# Shaping an antibody interface against a helical Limosilactobacillus protein

A helical surface that mixes hydrocarbon with charge poses a double problem: a binder must cover the nonpolar side chains without stranding their charged neighbours away from water or a partner. The site considered here, on a crAss001_48 related protein from Limosilactobacillus, is such a surface, and the binder is an antibody Fv. All structures and binding outcomes below are computed predictions, which experiments might not bear out.

Target, possibly one domain of the protein: MSNKELLDKIMVEKADLDSKLGRLEKFIRSSKFYDLLLQHRHVLLEQYKAMGSYSVALLERIILVRQEMGVFGNEDNRPSEYVSNTEEK

Starting design: VH: EVQLLESGGGLVQPGGSLRLSCAASGIIFSEENSMYWVRQAPGKGLEWIGSIRFFGGPFTYYADSAKGRFTISRDNSKNTLYLQMNSLRAEDTAVYYCARGRVASRFALDLWGQGTLVTVSS VL: DIQMTQSPSSLSASVGDRVTITCQASESVDNNYLAWYQQKPGKAPKLLIYRASSLQSGVPSRFSGSGSGTDFTLTISSLQPEDFATYYCQQNNIFLGNISTFGGGTKVEIK

Folding the sequences together gives this model.
């Protein structure tokens, strides 16, 4: 598997994970989360932390594969495209 | 060269509002980064105020001392982070730093601005 | 919320001394998100150690970090004149409780 093929595969995996992570985070931050019993809230928070750690690992793998391909970017090689005036929820 | 430059500090009355800016030079607003506001009252230690996580987000987080009064936002076109501070109190008097964490160092704050002073006094 | 308790709050030492600073968390923290900073008067903090024990680029090898769980240590093996500063530990797990916490600081002064 080429480095480009590996990078594309990891990026797809991370995008799928991040979509789920974002939905879970929105639920945890909502008032409906507190309708759950304490034990359910605890387990969901553990799930959230596990998914977050997984996303961090995938991001670091992306960085390492890019370095092996010789793709240079000082601090960031891609401008941020995040929405201005970041809104909560 | 990558730099962070805070501005917008000054003297404000209790109950007032200020908006702090953190202008980033270079390219730092990406999934690989999180941005932070950290303050330091005169003669005191460092206090985390809030942060914005870009990967899987963006999502904002606030210290209890800031919740409901402070808001973190960003302007993509200006590569600038903001801290909107409302209902200011004397205990908010501090130097306010913006800082960056990268995934490679597990979001340790490897780049800091010089700080901007906010004084809340009658 | 995780409390970070730093000891001592201040110390006096001579050039060449071995200096040890401790940081204790109120509950177990992930070593990956434990960092140490140096701050001189009128200046922004500077990162020394990340991931509990990894040395930041450009930081002298006389600085080292160790520990795990709730107990962490910053060591300066042979104190130099430029090391007189205030030192802070930080836990910064962006997923753990969504909060970051600094220790109260340790001021290292010339004897």
């Amino acid at each position: 598997m080429s480095n480009k093929e590996l990078l594309d595969k990891i990026m797809v995996e991370k995008a799928d994970l991040d979509s789920k992570l974002g939905r879970l985070e929105k639920f945890i931050r909502s008032s409906k989360f507190y309708d759950l019993l304490l034990q359910h809230r605890h387990v969901l928070l553990e799930q959230y932390k596990a998914m977050g750690s997984y996303s961090v690992a995938l991001l670091e793998r992306i960085i390492l594969v890019r370095q092996e391909m010789g793709v240079f970017g000082n601090e960031d090689n891609r401008p941020s495209e995040y929405v201005s005036n970041t809104e909560e929820k | 060269e990558v730099q962070l430059l805070e501005s917008g500090g000054g003297l404000v009355q209790p109950g007032g509002s200020l908006r702090l800016s953190c202008a980033a030079s270079g390219i730092i607003f990406s999934e690989e980064n999180s941005m932070y506001w950290v303050r330091q009252a005169p003669g005191k230690g460092l206090e985390w105020i809030g942060s914005i996580r870009f990967f899987g987000g963006p999502f904002t987080y606030y210290a209890d001392s800031a919740k409901g009064r402070f808001t973190i936002s960003r302007d993509n076109s200006k590569n600038t982070l903001y801290l909107q501070m409302n209902s200011l109190r004397a205990e908010d008097t501090a130097v306010y730093y913006c800082a960056r964490g990268r995934v490679a160092s597990r979001f340790a704050l490897d780049l800091w601005g010089q700080g901007t002073l906010v004084t809340v006094s009658s | 919320d995780i409390q970070m308790t730093q000891s001592p709050s201040s110390l006096s030492a001579s050039v060449g001394d071995r200096v040890t600073i401790t940081c204790q968390a109120s509950e177990s923290v992930d070593n990956n998100y434990l960092a140490w900073y140096q701050q001189k008067p009128g200046k922004a903090p500077k990162l020394l150690i990340y991931r509990a024990s990894s040395l930041q680029s450009g930081v002298p090898s006389r600085f080292s970090g160790s520990g795990s769980g709730t107990d962490f240590t910053l060591t300066i093996s042979s104190l130099q004149p430029e090391d007189f500063a205030t030192y802070y530990c930080q836990q910064n797990n962006i997923f753990l409780g969504n909060i970051s916490t600094f220790g109260g600081g340790t001021k290292v002064e010339i004897k």

Numbering is sequential along each chain. Binder residues are marked VH or VL, and unmarked residues belong to the target.

Initially, VH Phe55, VH Val103 and VL Phe95 cover a largely nonpolar patch around Val56 and Leu59. Salt bridges join VH Glu31 to Lys14, VH Arg53 to Glu25, VH Arg106 to Glu60, and both VH Arg100 and VH Arg102 to Glu75.

## 1. VH Phe54Trp + Phe107Tyr

VH Phe54Trp + Phe107Tyr scores level with the starting design, which remains the current lead. Neither ring at VH position 54 engages the target steadily, and VH Tyr107 only grazes Leu59. The pose shifts, but the larger rings add little contact.

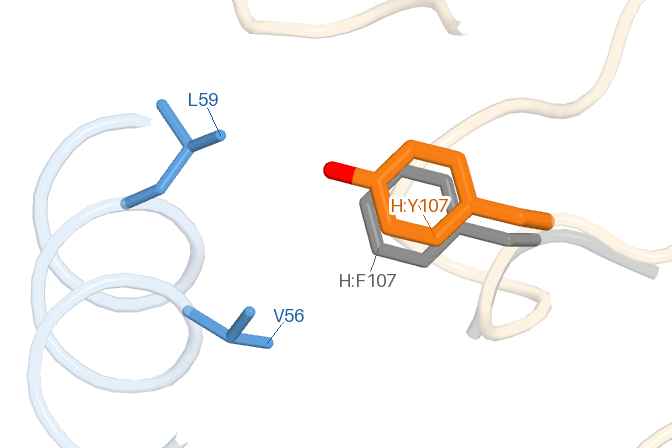
VH Phe107Tyr is shown with Val56 and Leu59, with the old side chain gray, the new one orange and target residues blue. Each close-up shows one of several predicted models, with close polar atoms joined by dashes; the description keeps to bonds found in a majority of the models.

## 2. VH Phe29Leu

VH Phe29Leu leaves predicted binding essentially unchanged and is not kept. Although the pose moves, this CDR-H1 position has no lasting target contact with either side chain.

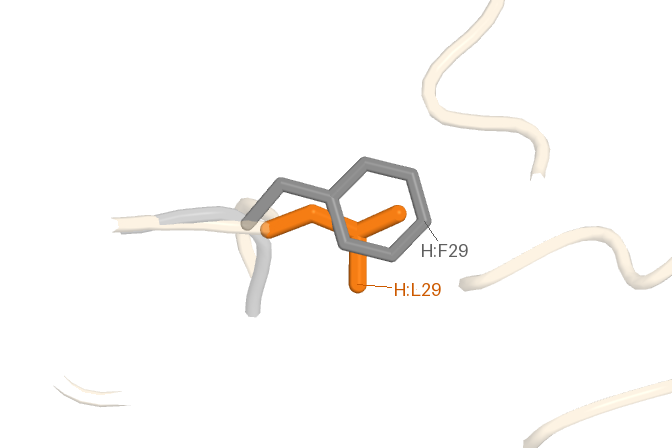
VH Phe29Leu is shown with the old binder laid onto the new pose and no target residue close enough to draw.

## 3. VH Gly56Ala

VH Gly56Ala is predicted to bind better and becomes the current lead. Where glycine merely brushes Asp18, alanine rests against Asp18 and Leu21, and in the adjusted pose VL Leu96 meets Tyr48. The added methyl group plausibly fills a small gap between CDR-H2 and the helix.

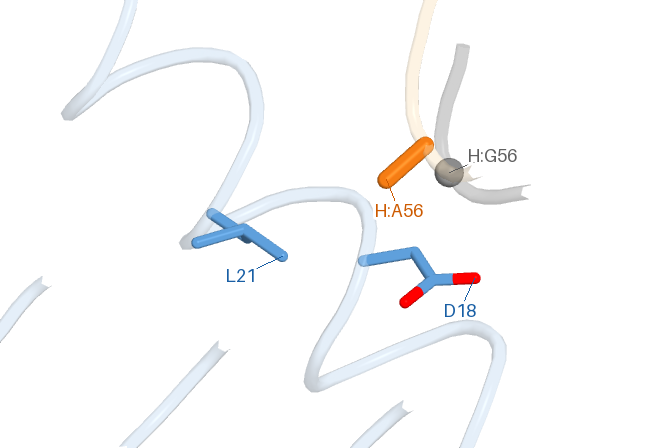
VH Gly56Ala is shown with Asp18 and Leu21.

## 4. VH Phe55Val + Phe59His

VH Phe55Val + Phe59His scores about the same as the current lead and is set aside. Valine keeps Leu59 but gives up Lys14, Ser55 and Val56, while histidine keeps Glu25 but gives up Gly22, Lys26 and Arg29. As the pose shifts, the backbone hydrogen bond from VH Thr60 to Arg29 disappears and VH Glu31 reaches Leu59. The contacts do not explain why these losses cost so little.

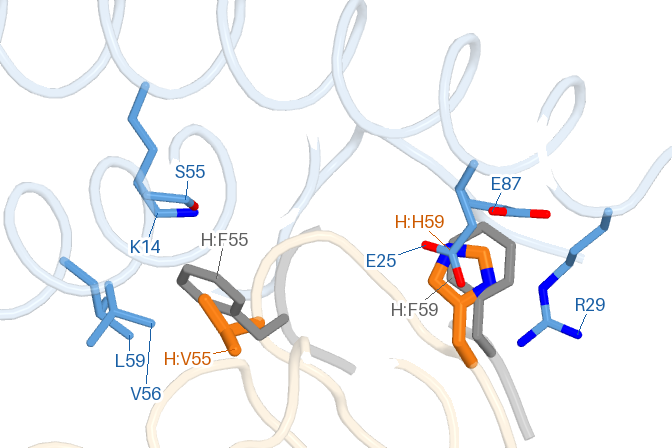
VH Phe55Val + Phe59His is shown with target residues including Glu25, Arg29, Val56 and Leu59.

## 5. VH Arg53Tyr

With VH Arg53Tyr, the design scores far below the current lead and is discarded. Arginine forms a salt bridge with Glu25 and a hydrogen bond with Tyr48. The variant cannot be placed reliably on the target, so its contacts are unknown. Losing the charge and accommodating a rigid ring may both contribute.

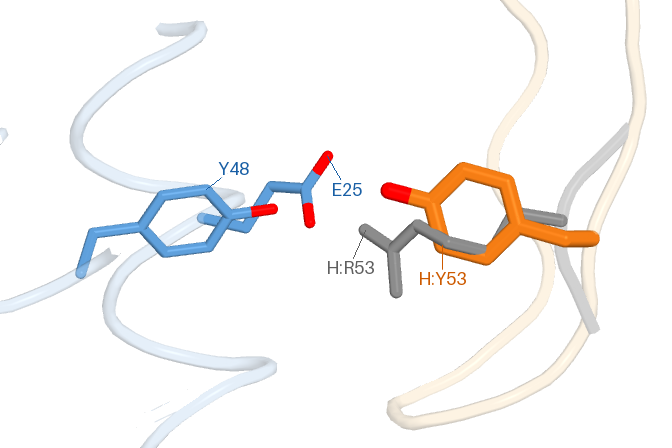
VH Arg53Tyr, laid onto the earlier design's pose, is shown with Glu25 and Tyr48.

## 6. VH Arg102Tyr + Ala104Met

VH Arg102Tyr + Ala104Met scores above the current lead, and both substitutions are carried forward. By this stage VH Arg102 has no stable partner, and its tyrosine replacement only skims Ile63. Methionine lies across Glu60, Ile63 and Leu64, whereas alanine scarcely reaches Glu60. The pose also shifts, and VH Glu31 meets Leu59. The longer nonpolar side chain is a plausible source of the gain, but the paired change cannot assign credit.

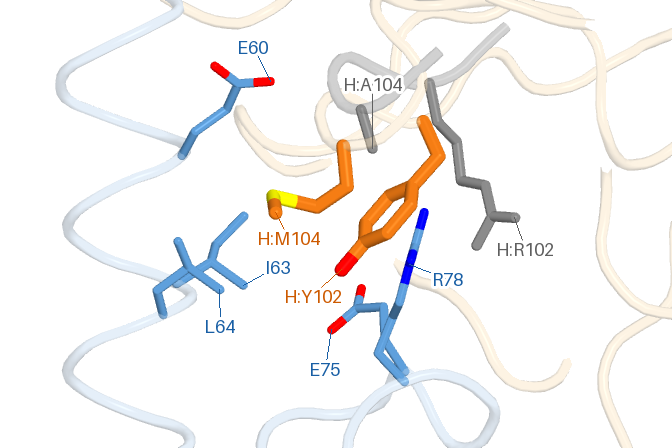
VH Arg102Tyr + Ala104Met is shown with Glu60, Ile63, Leu64, Glu75 and Arg78.

## 7. VH Phe59Met

VH Phe59Met is predicted to bind worse, so phenylalanine stays. Methionine retains Glu25 and Arg29 but leaves Gly22 and Lys26, and the VH Thr60 backbone bond to Arg29 is lost. A flat ring may better suit the shallow surface that glycine leaves on a helix. Similar losses carry no net penalty in trial 4, where the accompanying valine might compensate.

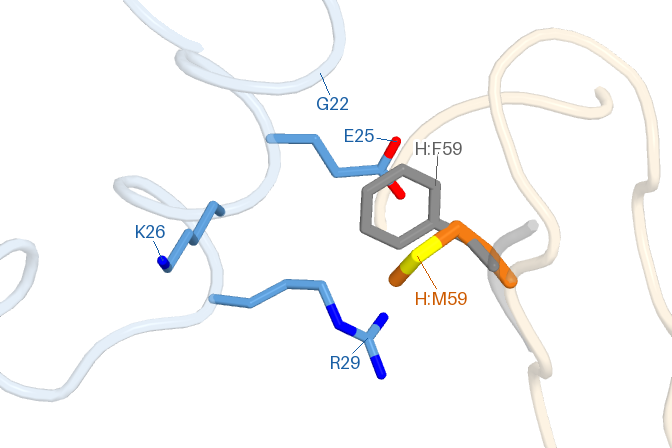
VH Phe59Met is shown with Gly22, Glu25, Lys26 and Arg29.

## 8. VH Tyr102Asp

VH Tyr102Asp scores below the current lead and is dropped. Tyrosine's glancing contact with Ile63 vanishes, and aspartate finds no steady partner. So small a loss hardly explains the outcome; an added negative charge facing a target with acidic side chains may also matter.

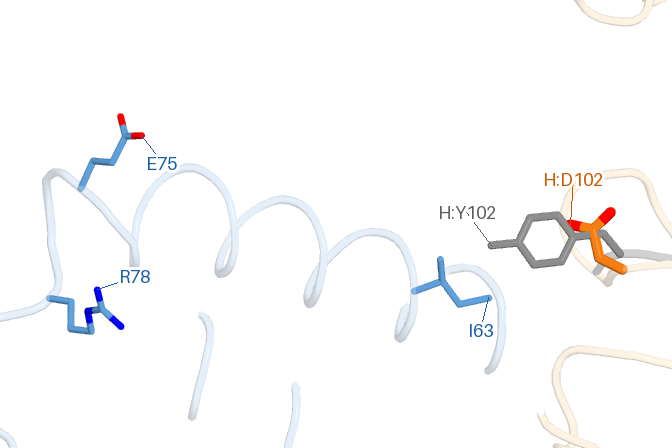
VH Tyr102Asp is shown with Ile63, Glu75 and Arg78.

## 9. VH Arg53Gly

The VH Arg53Gly variant is predicted to bind worse and is not retained. Glycine forfeits the links to Glu25 and Tyr48, and new contacts of VH Glu32 with Leu59 and VH Phe55 with Leu21 do not make up the difference. Since both a large and a minimal replacement do harm, arginine's polar interactions probably matter in themselves.

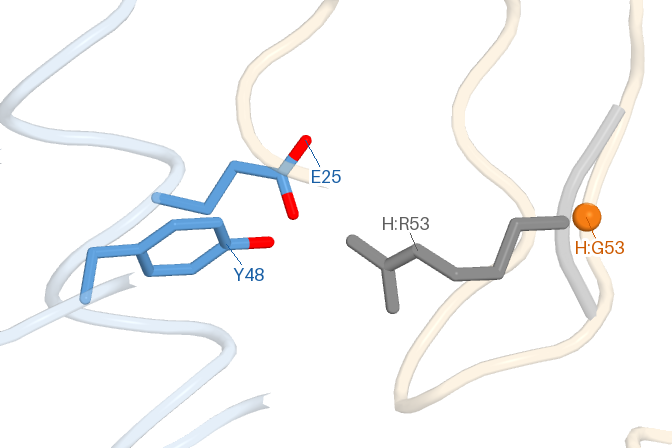
VH Arg53Gly is shown with Glu25 and Tyr48.

## 10. VH Phe55Leu

VH Phe55Leu scores above the current lead and takes its place. Phenylalanine at this point covers Ser55 and Val56, and leucine holds both while adding Leu59. Elsewhere, VH Glu32 gains Leu59 and VL Phe95 gains Leu21. A smaller, branched side chain may let the surrounding loops settle more closely.

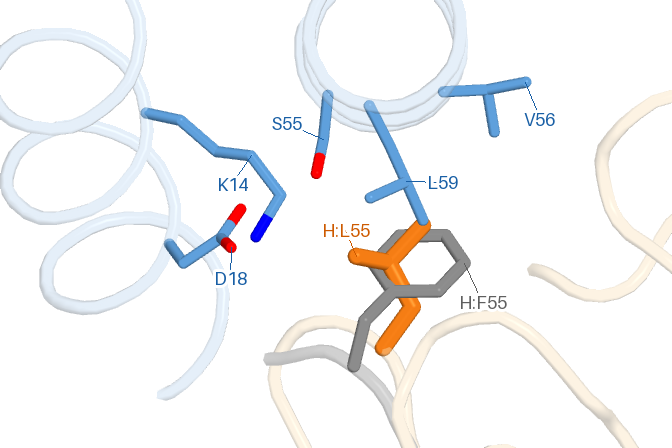
VH Phe55Leu is shown with Lys14, Asp18, Ser55, Val56 and Leu59.

## 11. VH Arg53Ser + Arg106Ser

VH Arg53Ser + Arg106Ser is predicted to bind far worse, and both arginines stay. Neither serine holds the target, so the salt bridges to Glu25 and Glu60 go, along with the arginines' contacts to Tyr48 and Val56. VH Leu55 also loses Val56, VL Phe95 loses Leu21, and VL Leu96 loses a backbone hydrogen bond to Tyr48. A new bridge from VL Arg51 to Glu60 does not rescue the design. The share due to VH Arg106Ser is not isolated.

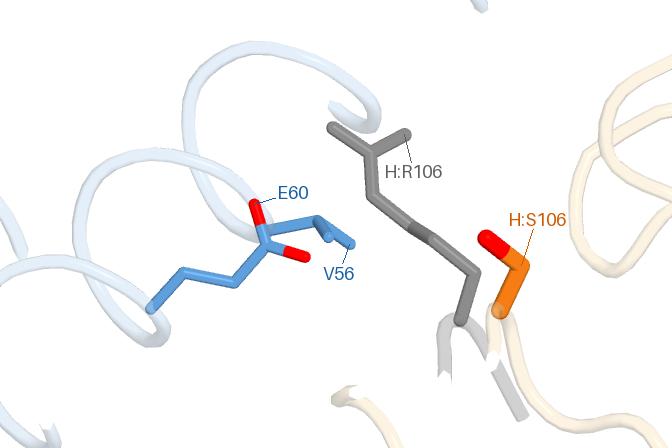
VH Arg106Ser is shown with Val56 and Glu60.

## 12. VH Phe59Tyr + VL Leu96Thr

Together, VH Phe59Tyr + VL Leu96Thr score below the current lead, and neither is kept. In a shifted pose, tyrosine hydrogen-bonds to the Gly22 backbone and retains Glu25 and Arg29, but not Lys26. Threonine gives up leucine's hold on Ile28 and Tyr48, including the backbone bond, and just grazes Lys49. Either of these more polar replacements could be responsible.

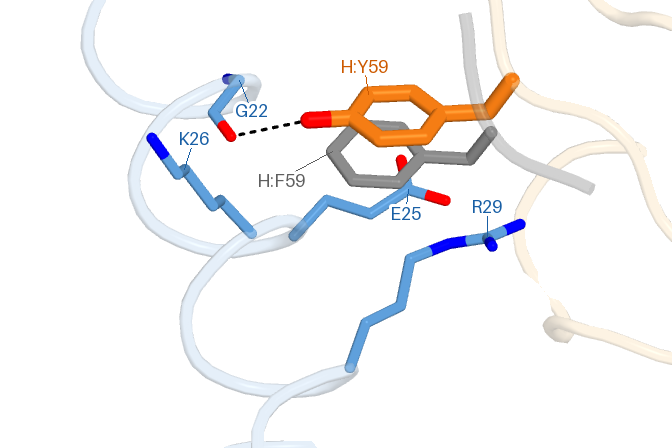
VH Phe59Tyr is shown with Gly22, Glu25, Lys26 and Arg29.

## 13. VH Leu55Trp + Ala56Gly

VH Leu55Trp + Ala56Gly scores far below the current lead and is discarded. Tryptophan adds Leu21, Gly52 and a hydrogen bond to Ser55 but leaves Leu59, while glycine releases Asp18 and Leu21. VH Glu32 loses Leu59, and VH Phe59 loses Gly22 and Lys26. Undoing trial 3 probably accounts for part of the decline, and the bulky indole may displace neighbouring contacts.

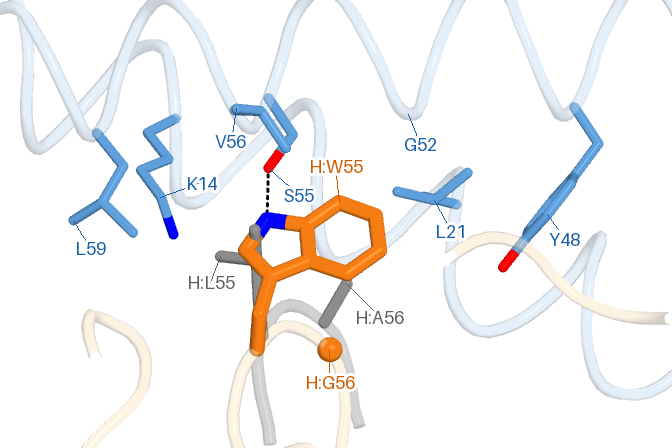
VH Leu55Trp + Ala56Gly is shown with target residues including Leu21, Gly52, Ser55, Val56 and Leu59.

## 14. VL Leu96Ile

VL Leu96Ile makes no appreciable difference to predicted binding, and leucine remains. Isoleucine leans on Lys49 instead of Ile28 and Tyr48, without the backbone bond. Leucine's particular contacts therefore seem replaceable, at least by another nonpolar side chain.

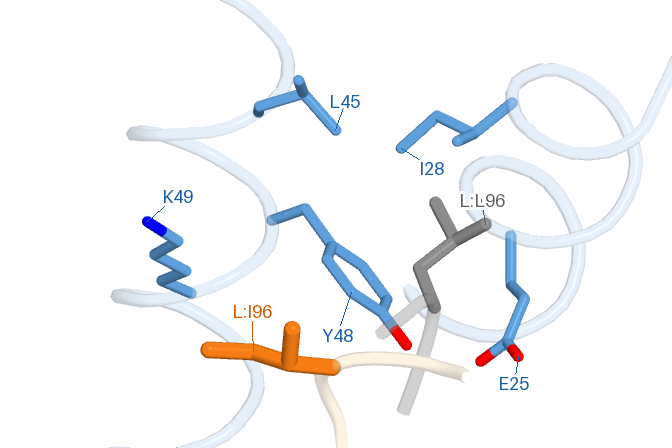
VL Leu96Ile is shown with Glu25, Ile28, Leu45, Tyr48 and Lys49.

## 15. VH Met104Leu

VH Met104Leu scores on a par with the current lead, which keeps methionine. The pose shifts, and leucine still covers Glu60 and Ile63 but not Leu64, suggesting that the reach to Leu64 is dispensable.

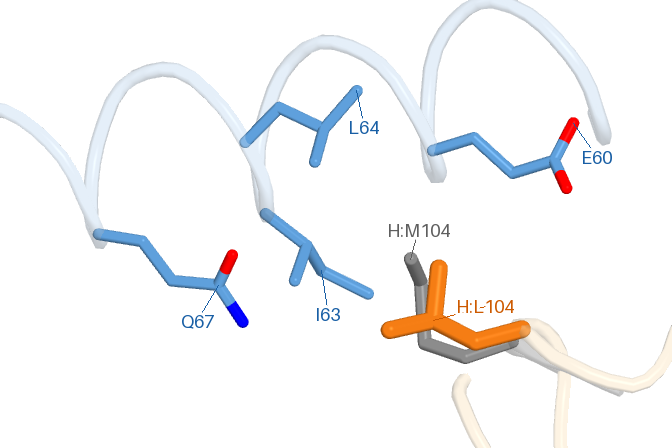
VH Met104Leu is shown with Glu60, Ile63, Leu64 and Gln67.

## What the target asks of a binder

The best design, from trial 10, carries VH Phe55Leu + Gly56Ala + Arg102Tyr + Ala104Met. It is predicted to bind far better than the start, through a confidently modelled interface.

Final design: VH: EVQLLESGGGLVQPGGSLRLSCAASGIIFSEENSMYWVRQAPGKGLEWIGSIRFLAGPFTYYADSAKGRFTISRDNSKNTLYLQMNSLRAEDTAVYYCARGYVMSRFALDLWGQGTLVTVSS VL: DIQMTQSPSSLSASVGDRVTITCQASESVDNNYLAWYQQKPGKAPKLLIYRASSLQSGVPSRFSGSGSGTDFTLTISSLQPEDFATYYCQQNNIFLGNISTFGGGTKVEIK

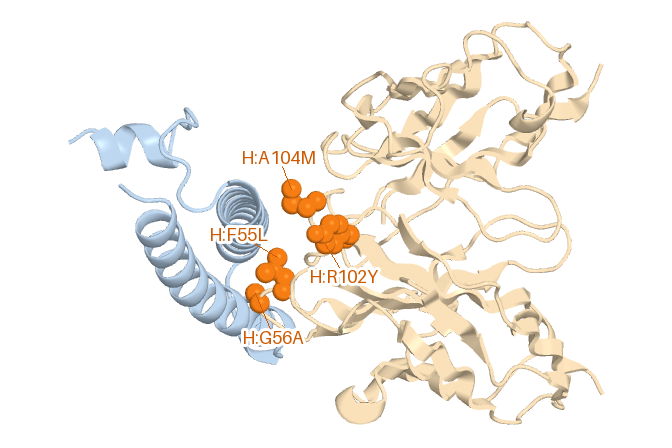
The final complex is shown with the target pale blue, the binder pale orange and side chains that differ from the start as orange spheres.

The predictions favor closely fitted nonpolar contacts flanked by paired charges. Arginine at VH position 53, facing Glu25 and Tyr48, has the clearest support. VH Arg106 plays a similar part at Glu60, although it is tested only in combination.

Between them, the favored arrangement places leucine at VH position 55 against Val56 and Leu59, and alanine at VH position 56 against Asp18 and Leu21, supported by the unvaried VH Val103 and VL Phe95. Phenylalanine suits VH position 59 over Gly22. Methionine or leucine serves at VH position 104, and leucine or isoleucine at VL position 96.

The predictions disfavor removing VH Arg53, or placing methionine at VH position 59 or aspartate at VH position 102. They also disfavor VH Trp55 combined with VH Gly56, and VH Tyr59 combined with VL Thr96, even though each pair brings a new hydrogen bond. Substitutions at VH positions 29, 54 and 107, which make little or no contact when tried, offer no predicted gain.